Scientist: The target is a DUF930 domain-containing protein from Chelatococcus reniformis: MIRMAVLAMGVTLLGVAQAAAESHLDHVLKRLEPDSRFNQVCDMAAMAAIGKSEAGLRPDRAMLDAAGPVKRVGDTATGEGAVIRSKGHWYGLSFVCETTPDRMRVRSFDYKLLGEIPQSKWEELGLWR

The starting design is an antibody Fv, numbered sequentially along each chain: VH: EVKLEESGGGLVQPGGSMKLSCVASGFSFSNSFMNWVRQSPEKGLDWVAEIEIKLYDGVTHYAESVKGRFTISRDDSKNSVYLQMNNLRPEDTGIYYCTPKIVAMRYWGQGTLVTVSA VL: DVVMTQTPLSLPVSLGDQASISCRSSQSVVNKYGNNYLHWFLQKPGQSPKLLIYKASNRASGVPERFSGSGSGTDFTLKISRVEAEDLGVYFCSQDLQLPITFGGGTKLEIK

Modelled complex:
Amino acid sequence: MIRMAVLAMGVTLLGVAQAAAESHLDHVLKRLEPDSRFNQVCDMAAMAAIGKSEAGLRPDRAMLDAAGPVKRVGDTATGEGAVIRSKGHWYGLSFVCETTPDRMRVRSFDYKLLGEIPQSKWEELGLWR
Amino acid sequence: EVKLEESGGGLVQPGGSMKLSCVASGFSFSNSFMNWVRQSPEKGLDWVAEIEIKLYDGVTHYAESVKGRFTISRDDSKNSVYLQMNNLRPEDTGIYYCTPKIVAMRYWGQGTLVTVSA
Amino acid sequence: DVVMTQTPLSLPVSLGDQASISCRSSQSVVNKYGNNYLHWFLQKPGQSPKLLIYKASNRASGVPERFSGSGSGTDFTLKISRVEAEDLGVYFCSQDLQLPITFGGGTKLEIK
């Protein structure tokens, strides 16, 4: 295999190919309206953060405005009424989410888990099994 | 309280190597992008590298002046970010800070001094 | 790269004076949603930089009301309405709209 003659240009071509091979997620996010993109990346960050840090939680849904308003200053959102679903149960949280300037990524996410939401309150909050 | 403690600086000859460490607490380290920024009298403040979070596969970014020589890495289990510096040059001399990308680099450590001199 | 140019390089003042520091970027630092990615820091002797103003005009927590930021696009101003001794040091502007993150060369606020 002639690394230099073909693949030195191949190193450049591999760099170009890697840059051109955007993820499917990146293509989906780029098509979203600005506020929808913001919400999508913050929801994903919330689920990832909680799944990583909270033993026994495997979040599969997040709604950051379910039980209260979200305040946004620039590309930073804060709220006290976010919810996540894990294994058929809903949990409340407060959060701070800051995206990159293009809203493609979350560059910091912080939260405080507030506890399980009793099923008797699910309909009021728009929650579903 | 946010706390950032850089370490690992010192005197090194040109062409040498050095690894910097930064231990963080008081914020969600594993959910924050981490950066190295350096400062020298000659060049002022100079961004060096950024590492993203595990959600984005830990993607890294480098200033052109250090690309290929420096490697940023993180260990979320230790709340630590590292900077491996190889083939060091006199222009790499400066105080190196780690900063999380939280509201325009709000939090800075005290820095660790790197001196590259013959 | 976005070049950040500060003026003046040195700003001698008497205590109680107003002070005004300018920062100009070589290209716009506004994202497509209208947010300015322009920030101001103060570095006192022997200390690390400290955030004063973020996204052009928002005071960081604990920053006195005498500090204010204004401007948009490429031209930004930091104002201090009444300079106090604790305000002395070097002021930097920075942009983080895009990588590489870039900083101004600094403005030294010092006593006449």
């Amino acid at each position: 295999m002639i690394r230099m003659a073909v693949l030195a240009m191949g190193v450049t071509l591999l760099g170009v190919a890697q840059a051109a091979a955007e993820s499917h997620l990146d293509h989906v996010l780029k098509r979203l309206e600005p506020d929808s993109r913001f919400n999508q990346v913050c929801d994903m960050a919330a689920m990832a953060a909680i799944g990583k840090s909270e033993a026994g939680l495997r979040p599969d849904r997040a709604m950051l405005d379910a039980a209260g308003p979200v305040k946004r200053v620039g590309d930073t959102a804060t709220g006290e009424g976010a919810v996540i679903r894990s294994k058929g149960h809903w949990y409340g949280l407060s959060f701070v989410c800051e995206t990159t300037p293009d809203r493609m990524r979350v560059r910091s996410f912080d939260y405080k888990l507030l506890g399980e939401i009793p099923q008797s309150k699910w309909e009021e909050l728009g929650l579903w099994r | 309280e946010v706390k950032l403690e850089e370490s690992g600086g010192g005197l090194v000859q040109p062409g040498g190597s050095m690894k910097l460490s930064c231990v963080a607490s008081g914020f969600s380290f594993s959910n924050s992008f981490m950066n190295w920024v350096r400062q020298s009298p000659e060049k002022g403040l100079d961004w060096v590298a950024e590492i993203e979070i595990k959600l984005y596969d830990g993607v890294t970014h480098y200033a052109e002046s250090v690309k290929g020589r420096f490697t940023i890495s993180r260990d979320d289990s230790k709340n630590s970010v590292y900077l491996q510096m190889n083939n060091l040059r006199p222009e790499d001399t400066g105080i190196y800070y780690c900063t999380p990308k939280i509201v325009a680099m709000r939090y800075w450590g005290q820095g660790t001094l790197v001196t590259v001199s013959a | 790269d976005v070049v950040m140019t500060q003026t003046p390089l040195s700003l001698p003042v008497s205590l109680g004076d107003q002070a005004s520091i300018s920062c100009r970027s070589s290209q716009s630092v506004v994202n497509k949603y209208g947010n300015n990615y322009l920030h101001w820091f103060l570095q006192k002797p022997g200390q690390s930089p400290k955030l004063l103003i973020y996204k052009a005009s928002n005071r960081a927590s604990g920053v006195p009301e005498r500090f204010s930021g204004s401007g948009s696009g490429t031209d930004f101003t930091l104002k201090i309405s009444r300079v106090e001794a604790e305000d002395l040091g070097v002021y930097f502007c920075s942009q983080d709209l895009q990588l590489p993150i870039t900083f101004g060369g600094g403005t030294k606020l010092e006593i006449k």

How does it sit?

Colleague: Heavy-chain Asn31 and Phe33 form backbone hydrogen bonds with a target strand, at Phe109 and Arg107 respectively. Heavy-chain Glu52 and Tyr56 meet the preceding loop, while the light chain lies around target Asp75 and Pro101. All structures and binding effects here are computed, not measured.

Scientist: Could heavy-chain serine 28 to methionine cost the binder some grip?

Colleague: Yes, the predicted grip loosens greatly. Ser28, in CDR-H1, rests against target Asp110. Methionine may be too bulky there, but the design has no reliable pose to confirm that.

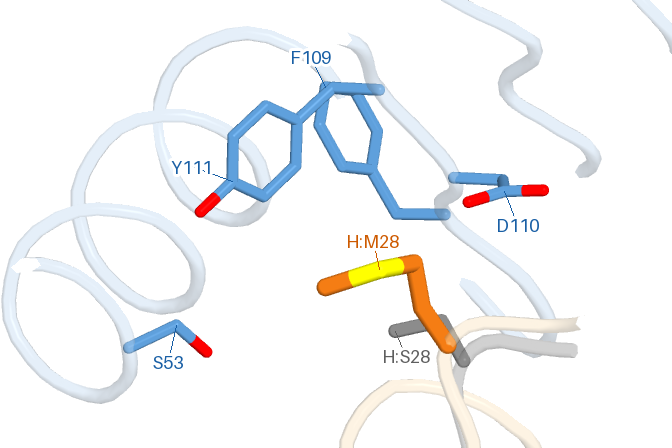
Heavy-chain serine 28 to methionine, with the old side chain gray, the new one orange, and target residues including Phe109 and Asp110 blue. Throughout, dashed lines are the polar contacts of just the one model drawn; the text follows the consensus of the predictions, so the two can differ.

Scientist: Give a verdict on heavy-chain asparagine 31 to phenylalanine: tighter, looser, or the same?

Colleague: Much looser, by prediction. The ring keeps asparagine's contacts and reaches target Ala48, and heavy-chain Ser28 gains hydrogen bonds to target Asp110. However, heavy-chain Leu55 leaves target Ala45 and Ala48, and light-chain Asn35 loses its bond to target Asp75. The ring may crowd Leu55 off that helix.

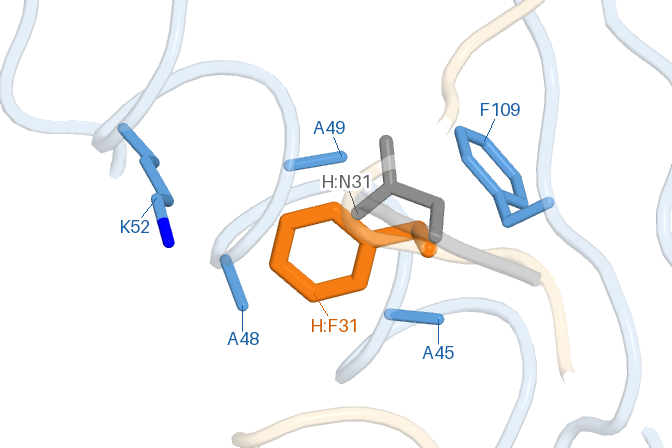
Heavy-chain asparagine 31 to phenylalanine, with target Ala48, Ala49 and Phe109.

Scientist: Does heavy-chain lysine 54 to glutamate make a stronger or weaker binder?

Colleague: Stronger, as modelled. Lys54, in CDR-H2, has no lasting target contact, whereas glutamate forms a salt bridge with target Lys52. Pairing opposite charges probably explains the gain. This design becomes the baseline for further replacements.

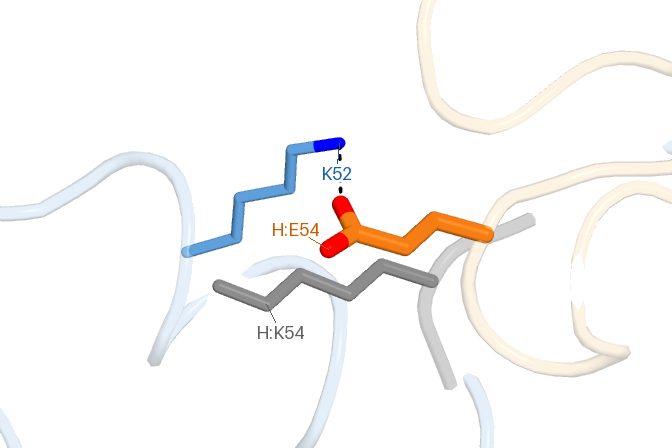
Heavy-chain lysine 54 to glutamate, with target Lys52.

Scientist: Is affinity lost or gained with heavy-chain asparagine 31 to serine, serine 32 to alanine and glutamate 52 to tyrosine?

Colleague: A large loss is predicted, with no dependable pose. In the baseline, Asn31 lies against target Ala49 and Phe109, Ser32 grazes the strand, and Glu52 pairs with target Arg105. Tyrosine cannot supply that negative charge, though any of these replacements could be responsible.

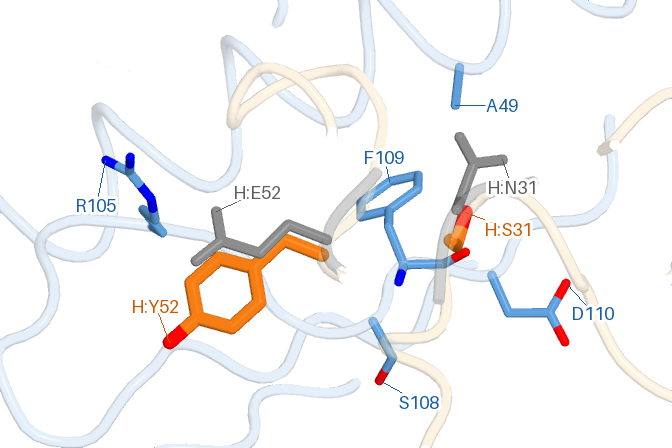
Heavy-chain asparagine 31 to serine and glutamate 52 to tyrosine, laid onto the earlier pose, with target Ala49, Arg105 and Phe109.

Scientist: Could heavy-chain tyrosine 56 to phenylalanine loosen the grip?

Colleague: Yes, the computed grip loosens sharply, and the pose becomes uncertain. Tyr56, in CDR-H2, lies against target Arg105 and Val106 and hydrogen-bonds to the Val106 backbone. Phenylalanine lacks only the hydroxyl, suggesting that this bond matters.

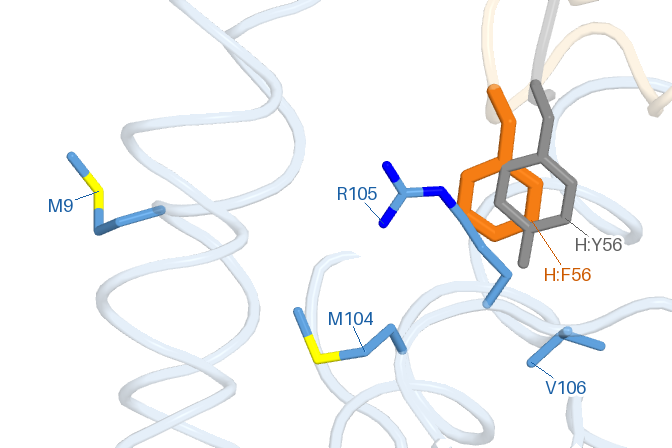
Heavy-chain tyrosine 56 to phenylalanine, with target Arg105 and Val106.

Scientist: Your verdict on heavy-chain tyrosine 56 to arginine?

Colleague: Far looser in the prediction, without a trustworthy pose. Arginine can donate hydrogen bonds, but it gives up the aromatic ring and would bring positive charge near target Arg105, probably a poor match.

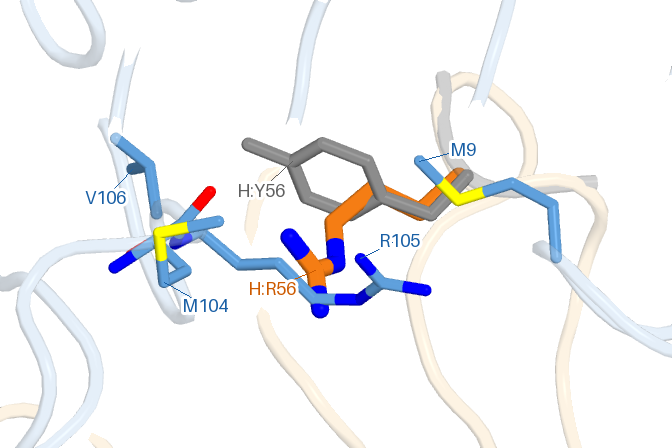
Heavy-chain tyrosine 56 to arginine, laid onto the earlier pose, with target Arg105 and Val106.

Scientist: Is the design with light-chain tyrosine 37 to asparagine stronger or weaker than the baseline?

Colleague: Much weaker, as computed, and its placement is unresolved. Tyr37, in CDR-L1, hydrogen-bonds to target Asp75 and leans on target Pro101. Asparagine is polar but probably too short to do both.

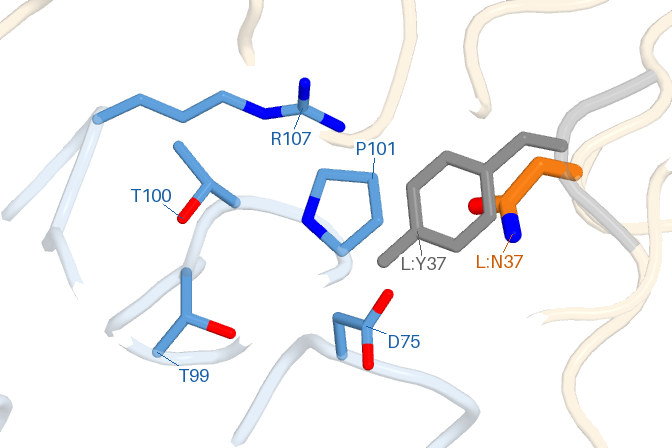
Light-chain tyrosine 37 to asparagine, with target Asp75 and Pro101.

Scientist: Does heavy-chain tyrosine 56 to aspartate lose or gain affinity?

Colleague: Predicted affinity falls steeply, and no convincing pose emerges. A negative charge might seem suited to target Arg105, but it apparently cannot substitute for tyrosine's broad ring and long reach to the backbone.

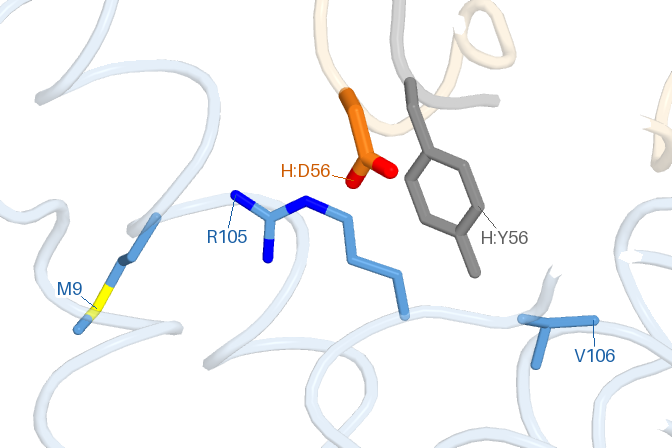
Heavy-chain tyrosine 56 to aspartate, with target Met9, Arg105 and Val106.

Scientist: Could light-chain asparagine 35 to glycine cost some grip?

Colleague: Yes, the modelled grip loosens. Asn35, in CDR-L1, touches target Gly74 and hydrogen-bonds to target Asp75. Glycine has no side chain and keeps neither contact, which likely accounts for the loss.

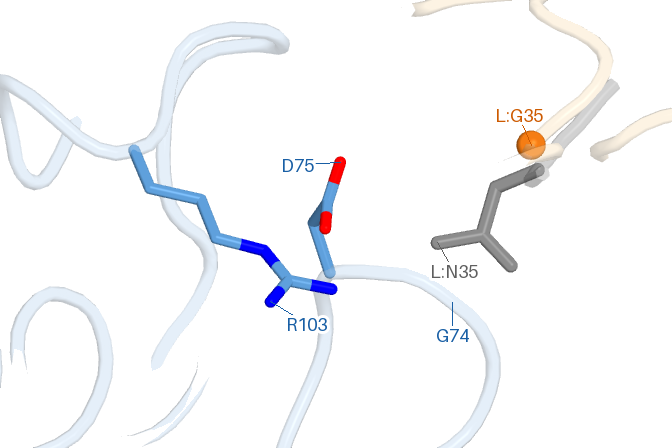
Light-chain asparagine 35 to glycine, with target Gly74 and Asp75.

Scientist: Tighter, looser, or the same for heavy-chain phenylalanine 27 to serine and serine 28 to phenylalanine, plus light-chain asparagine 58 to alanine?

Colleague: Looser, by prediction. Position 27 still only brushes target Asp110, position 28 loses its contact there, and light-chain position 58 leaves target Val73. Heavy-chain Ser32 gains a hydrogen bond to target Ser108, and heavy-chain Phe33 reaches target Thr100, apparently without compensating. No single replacement can be blamed.

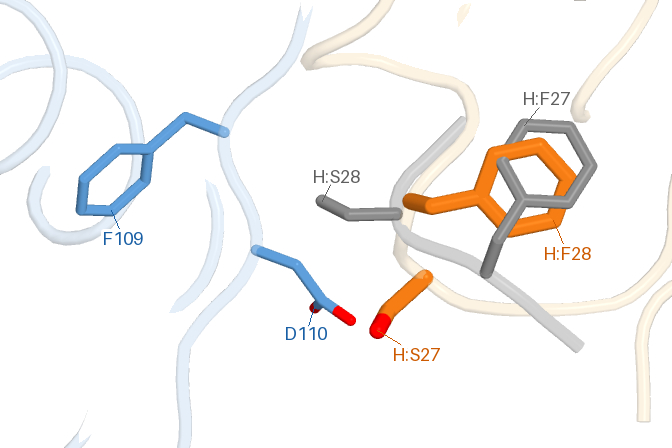
Heavy-chain phenylalanine 27 to serine and serine 28 to phenylalanine, with target Phe109 and Asp110.

Scientist: Is binding stronger or weaker with heavy-chain phenylalanine 33 to methionine?

Colleague: Weaker, as modelled. Methionine keeps the backbone bond and packing with target Arg107 but loses target Val106. A flat ring probably covers this stretch better than a flexible chain.

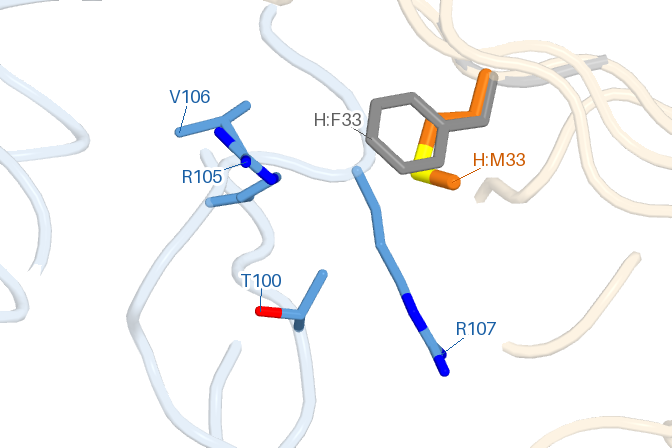
Heavy-chain phenylalanine 33 to methionine, with target Val106 and Arg107.

Scientist: Tell me whether light-chain tyrosine 37 to isoleucine loses or gains affinity.

Colleague: It loses a great deal of predicted affinity. Isoleucine still meets target Pro101 but cannot hydrogen-bond to target Asp75, and light-chain Asn35 also lets go of that loop. Hydrophobic contact alone seems insufficient here.

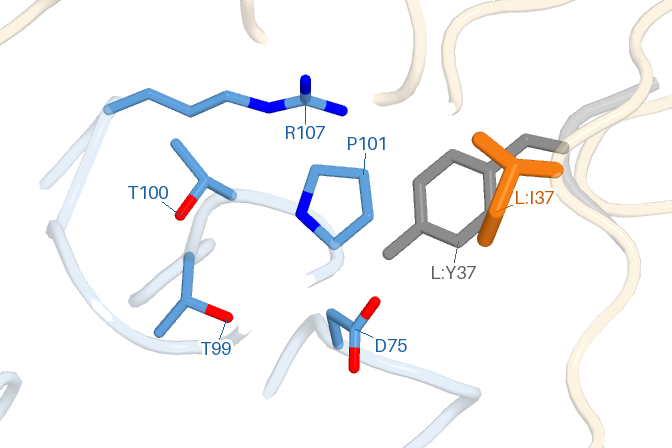
Light-chain tyrosine 37 to isoleucine, with target Asp75 and Pro101.

Scientist: Could heavy-chain serine 32 to lysine cost some grip?

Colleague: No, the predicted grip tightens. Serine only skims the target strand, while lysine lies along target Ser108, bonds to the Phe109 backbone and forms a salt bridge with Asp110. Heavy-chain Ser28 leaves Asp110, but heavy-chain Ser30 and Phe33 gain packing against target Lys52 and Thr100. Fuller contact with the strand plausibly helps. Lys32 joins Glu54 in the baseline.

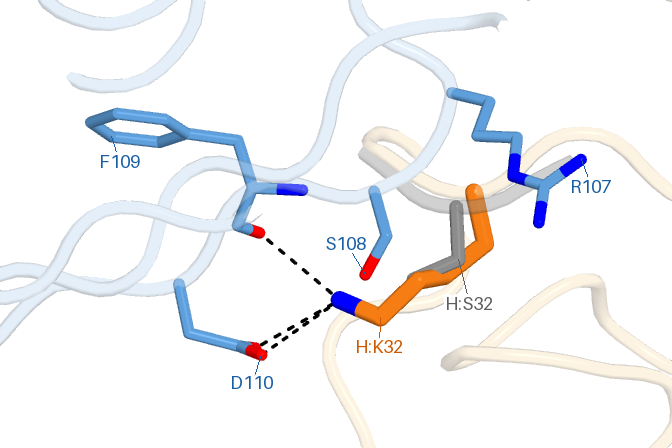
Heavy-chain serine 32 to lysine, with target Ser108, Phe109 and Asp110.

Scientist: What is the verdict on heavy-chain serine 30 to aspartate, tyrosine 56 to phenylalanine and isoleucine 102 to valine?

Colleague: Looser, as computed. Asp30 adds a salt bridge with target Lys52, and position 102 stays marginal. Phe56 keeps its packing but loses the bond to target Val106. That fits the earlier result for phenylalanine alone, although this design cannot separate the effects.

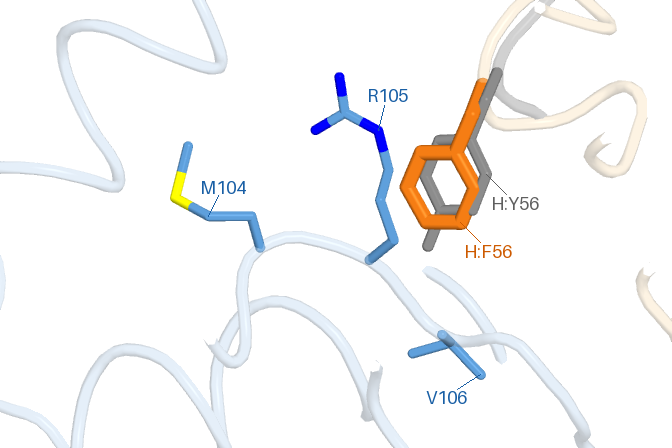
Heavy-chain tyrosine 56 to phenylalanine, with target Met104, Arg105 and Val106.

Scientist: Stronger or weaker with heavy-chain lysine 32 to valine, lysine 101 to alanine and alanine 104 to glycine?

Colleague: Stronger, by prediction, and all three enter the baseline. Val32 keeps contact with target Ser108 but gives up lysine's hydrogen bond and salt bridge, and the added packing at heavy-chain Ser30 and Phe33 goes. In CDR-H3, Ala101 still touches target Arg107 without placing a positive charge beside it, while Gly104 grazes target Glu98 and Arg107. Relieved repulsion may outweigh the losses, but no replacement is isolated.

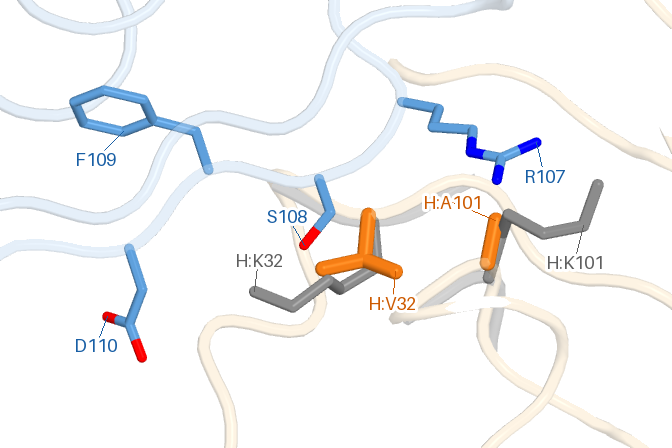
Heavy-chain lysine 32 to valine and lysine 101 to alanine, with target Arg107, Ser108 and Asp110.

Scientist: Is affinity lost or gained with heavy-chain valine 103 to glutamate and methionine 105 to phenylalanine, plus light-chain leucine 97 to tyrosine?

Colleague: Neither, as predicted, so the baseline stays. Position 103 bonds to target Glu98 through its backbone, which glutamate preserves, and position 105 has no steady contact either way. Light-chain Tyr97 meets target Pro101 as leucine does, and light-chain Asn31 adds packing there without evident benefit.

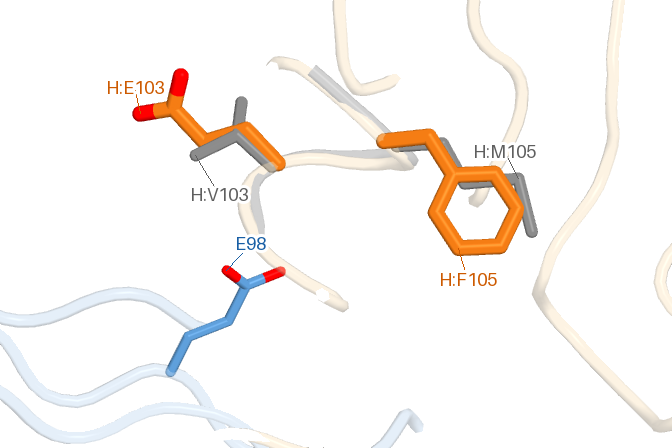
Heavy-chain valine 103 to glutamate and methionine 105 to phenylalanine, with target Glu98.

Scientist: Could light-chain leucine 97 to isoleucine loosen the grip?

Colleague: No, the expected grip stays about the same, and the baseline stands. Either side chain in CDR-L3 rests on target Pro101, and light-chain Asn31 again adds packing there. Their similar size and hydrophobicity probably make them interchangeable.

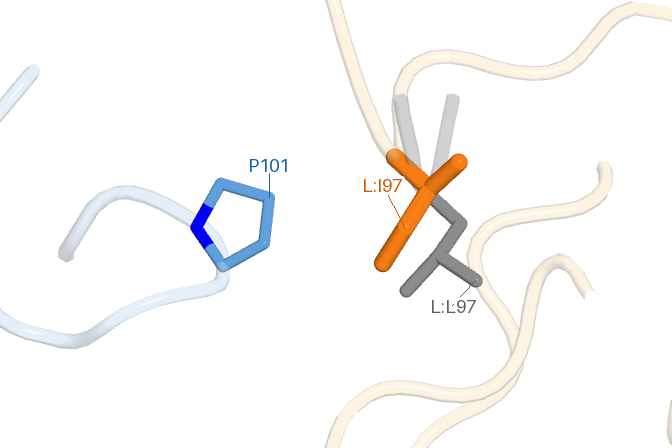
Light-chain leucine 97 to isoleucine, with target Pro101.

Scientist: Which design is best overall?

Colleague: The one carrying heavy-chain serine 32 to valine, lysine 54 to glutamate, lysine 101 to alanine and alanine 104 to glycine, with the light chain unchanged. It is predicted to bind far better than the start, with a confidently modelled interface.

Its sequence is: VH: EVKLEESGGGLVQPGGSMKLSCVASGFSFSNVFMNWVRQSPEKGLDWVAEIEIELYDGVTHYAESVKGRFTISRDDSKNSVYLQMNNLRPEDTGIYYCTPAIVGMRYWGQGTLVTVSA VL: DVVMTQTPLSLPVSLGDQASISCRSSQSVVNKYGNNYLHWFLQKPGQSPKLLIYKASNRASGVPERFSGSGSGTDFTLKISRVEAEDLGVYFCSQDLQLPITFGGGTKLEIK

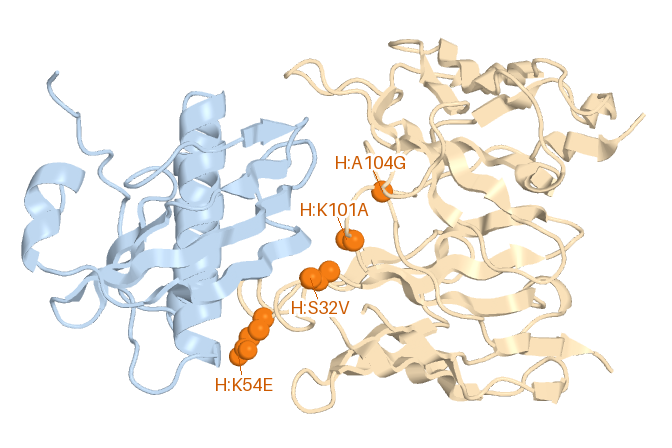
The whole final complex, with the target pale blue, the binder pale orange, and side chains that differ from the start as orange spheres.

Scientist: What does this target want from a binder?

Colleague: The predictions favor backbone pairing with the target strand through heavy-chain Asn31 and an aromatic Phe33. They favor tyrosines that both pack and hydrogen-bond: heavy-chain Tyr56 at target Val106, and light-chain Tyr37 at target Asp75 and Pro101, supported by light-chain Asn35.

Near the target's positive charges, they lean toward acidic or neutral residues. Heavy-chain Glu52 pairs with target Arg105, while light-chain Asp96 and heavy-chain Ala101 meet target Arg107. Heavy-chain Glu54 helps when introduced, though its salt bridge is not among the final contacts. Heavy-chain position 32 takes lysine, or valine alongside Ala101 and Gly104, and light-chain position 97 tolerates other large side chains.

The predictions argue against bulk at heavy-chain positions 28 and 31, against replacing either anchoring tyrosine, and, more tentatively, against lysine at heavy-chain position 101.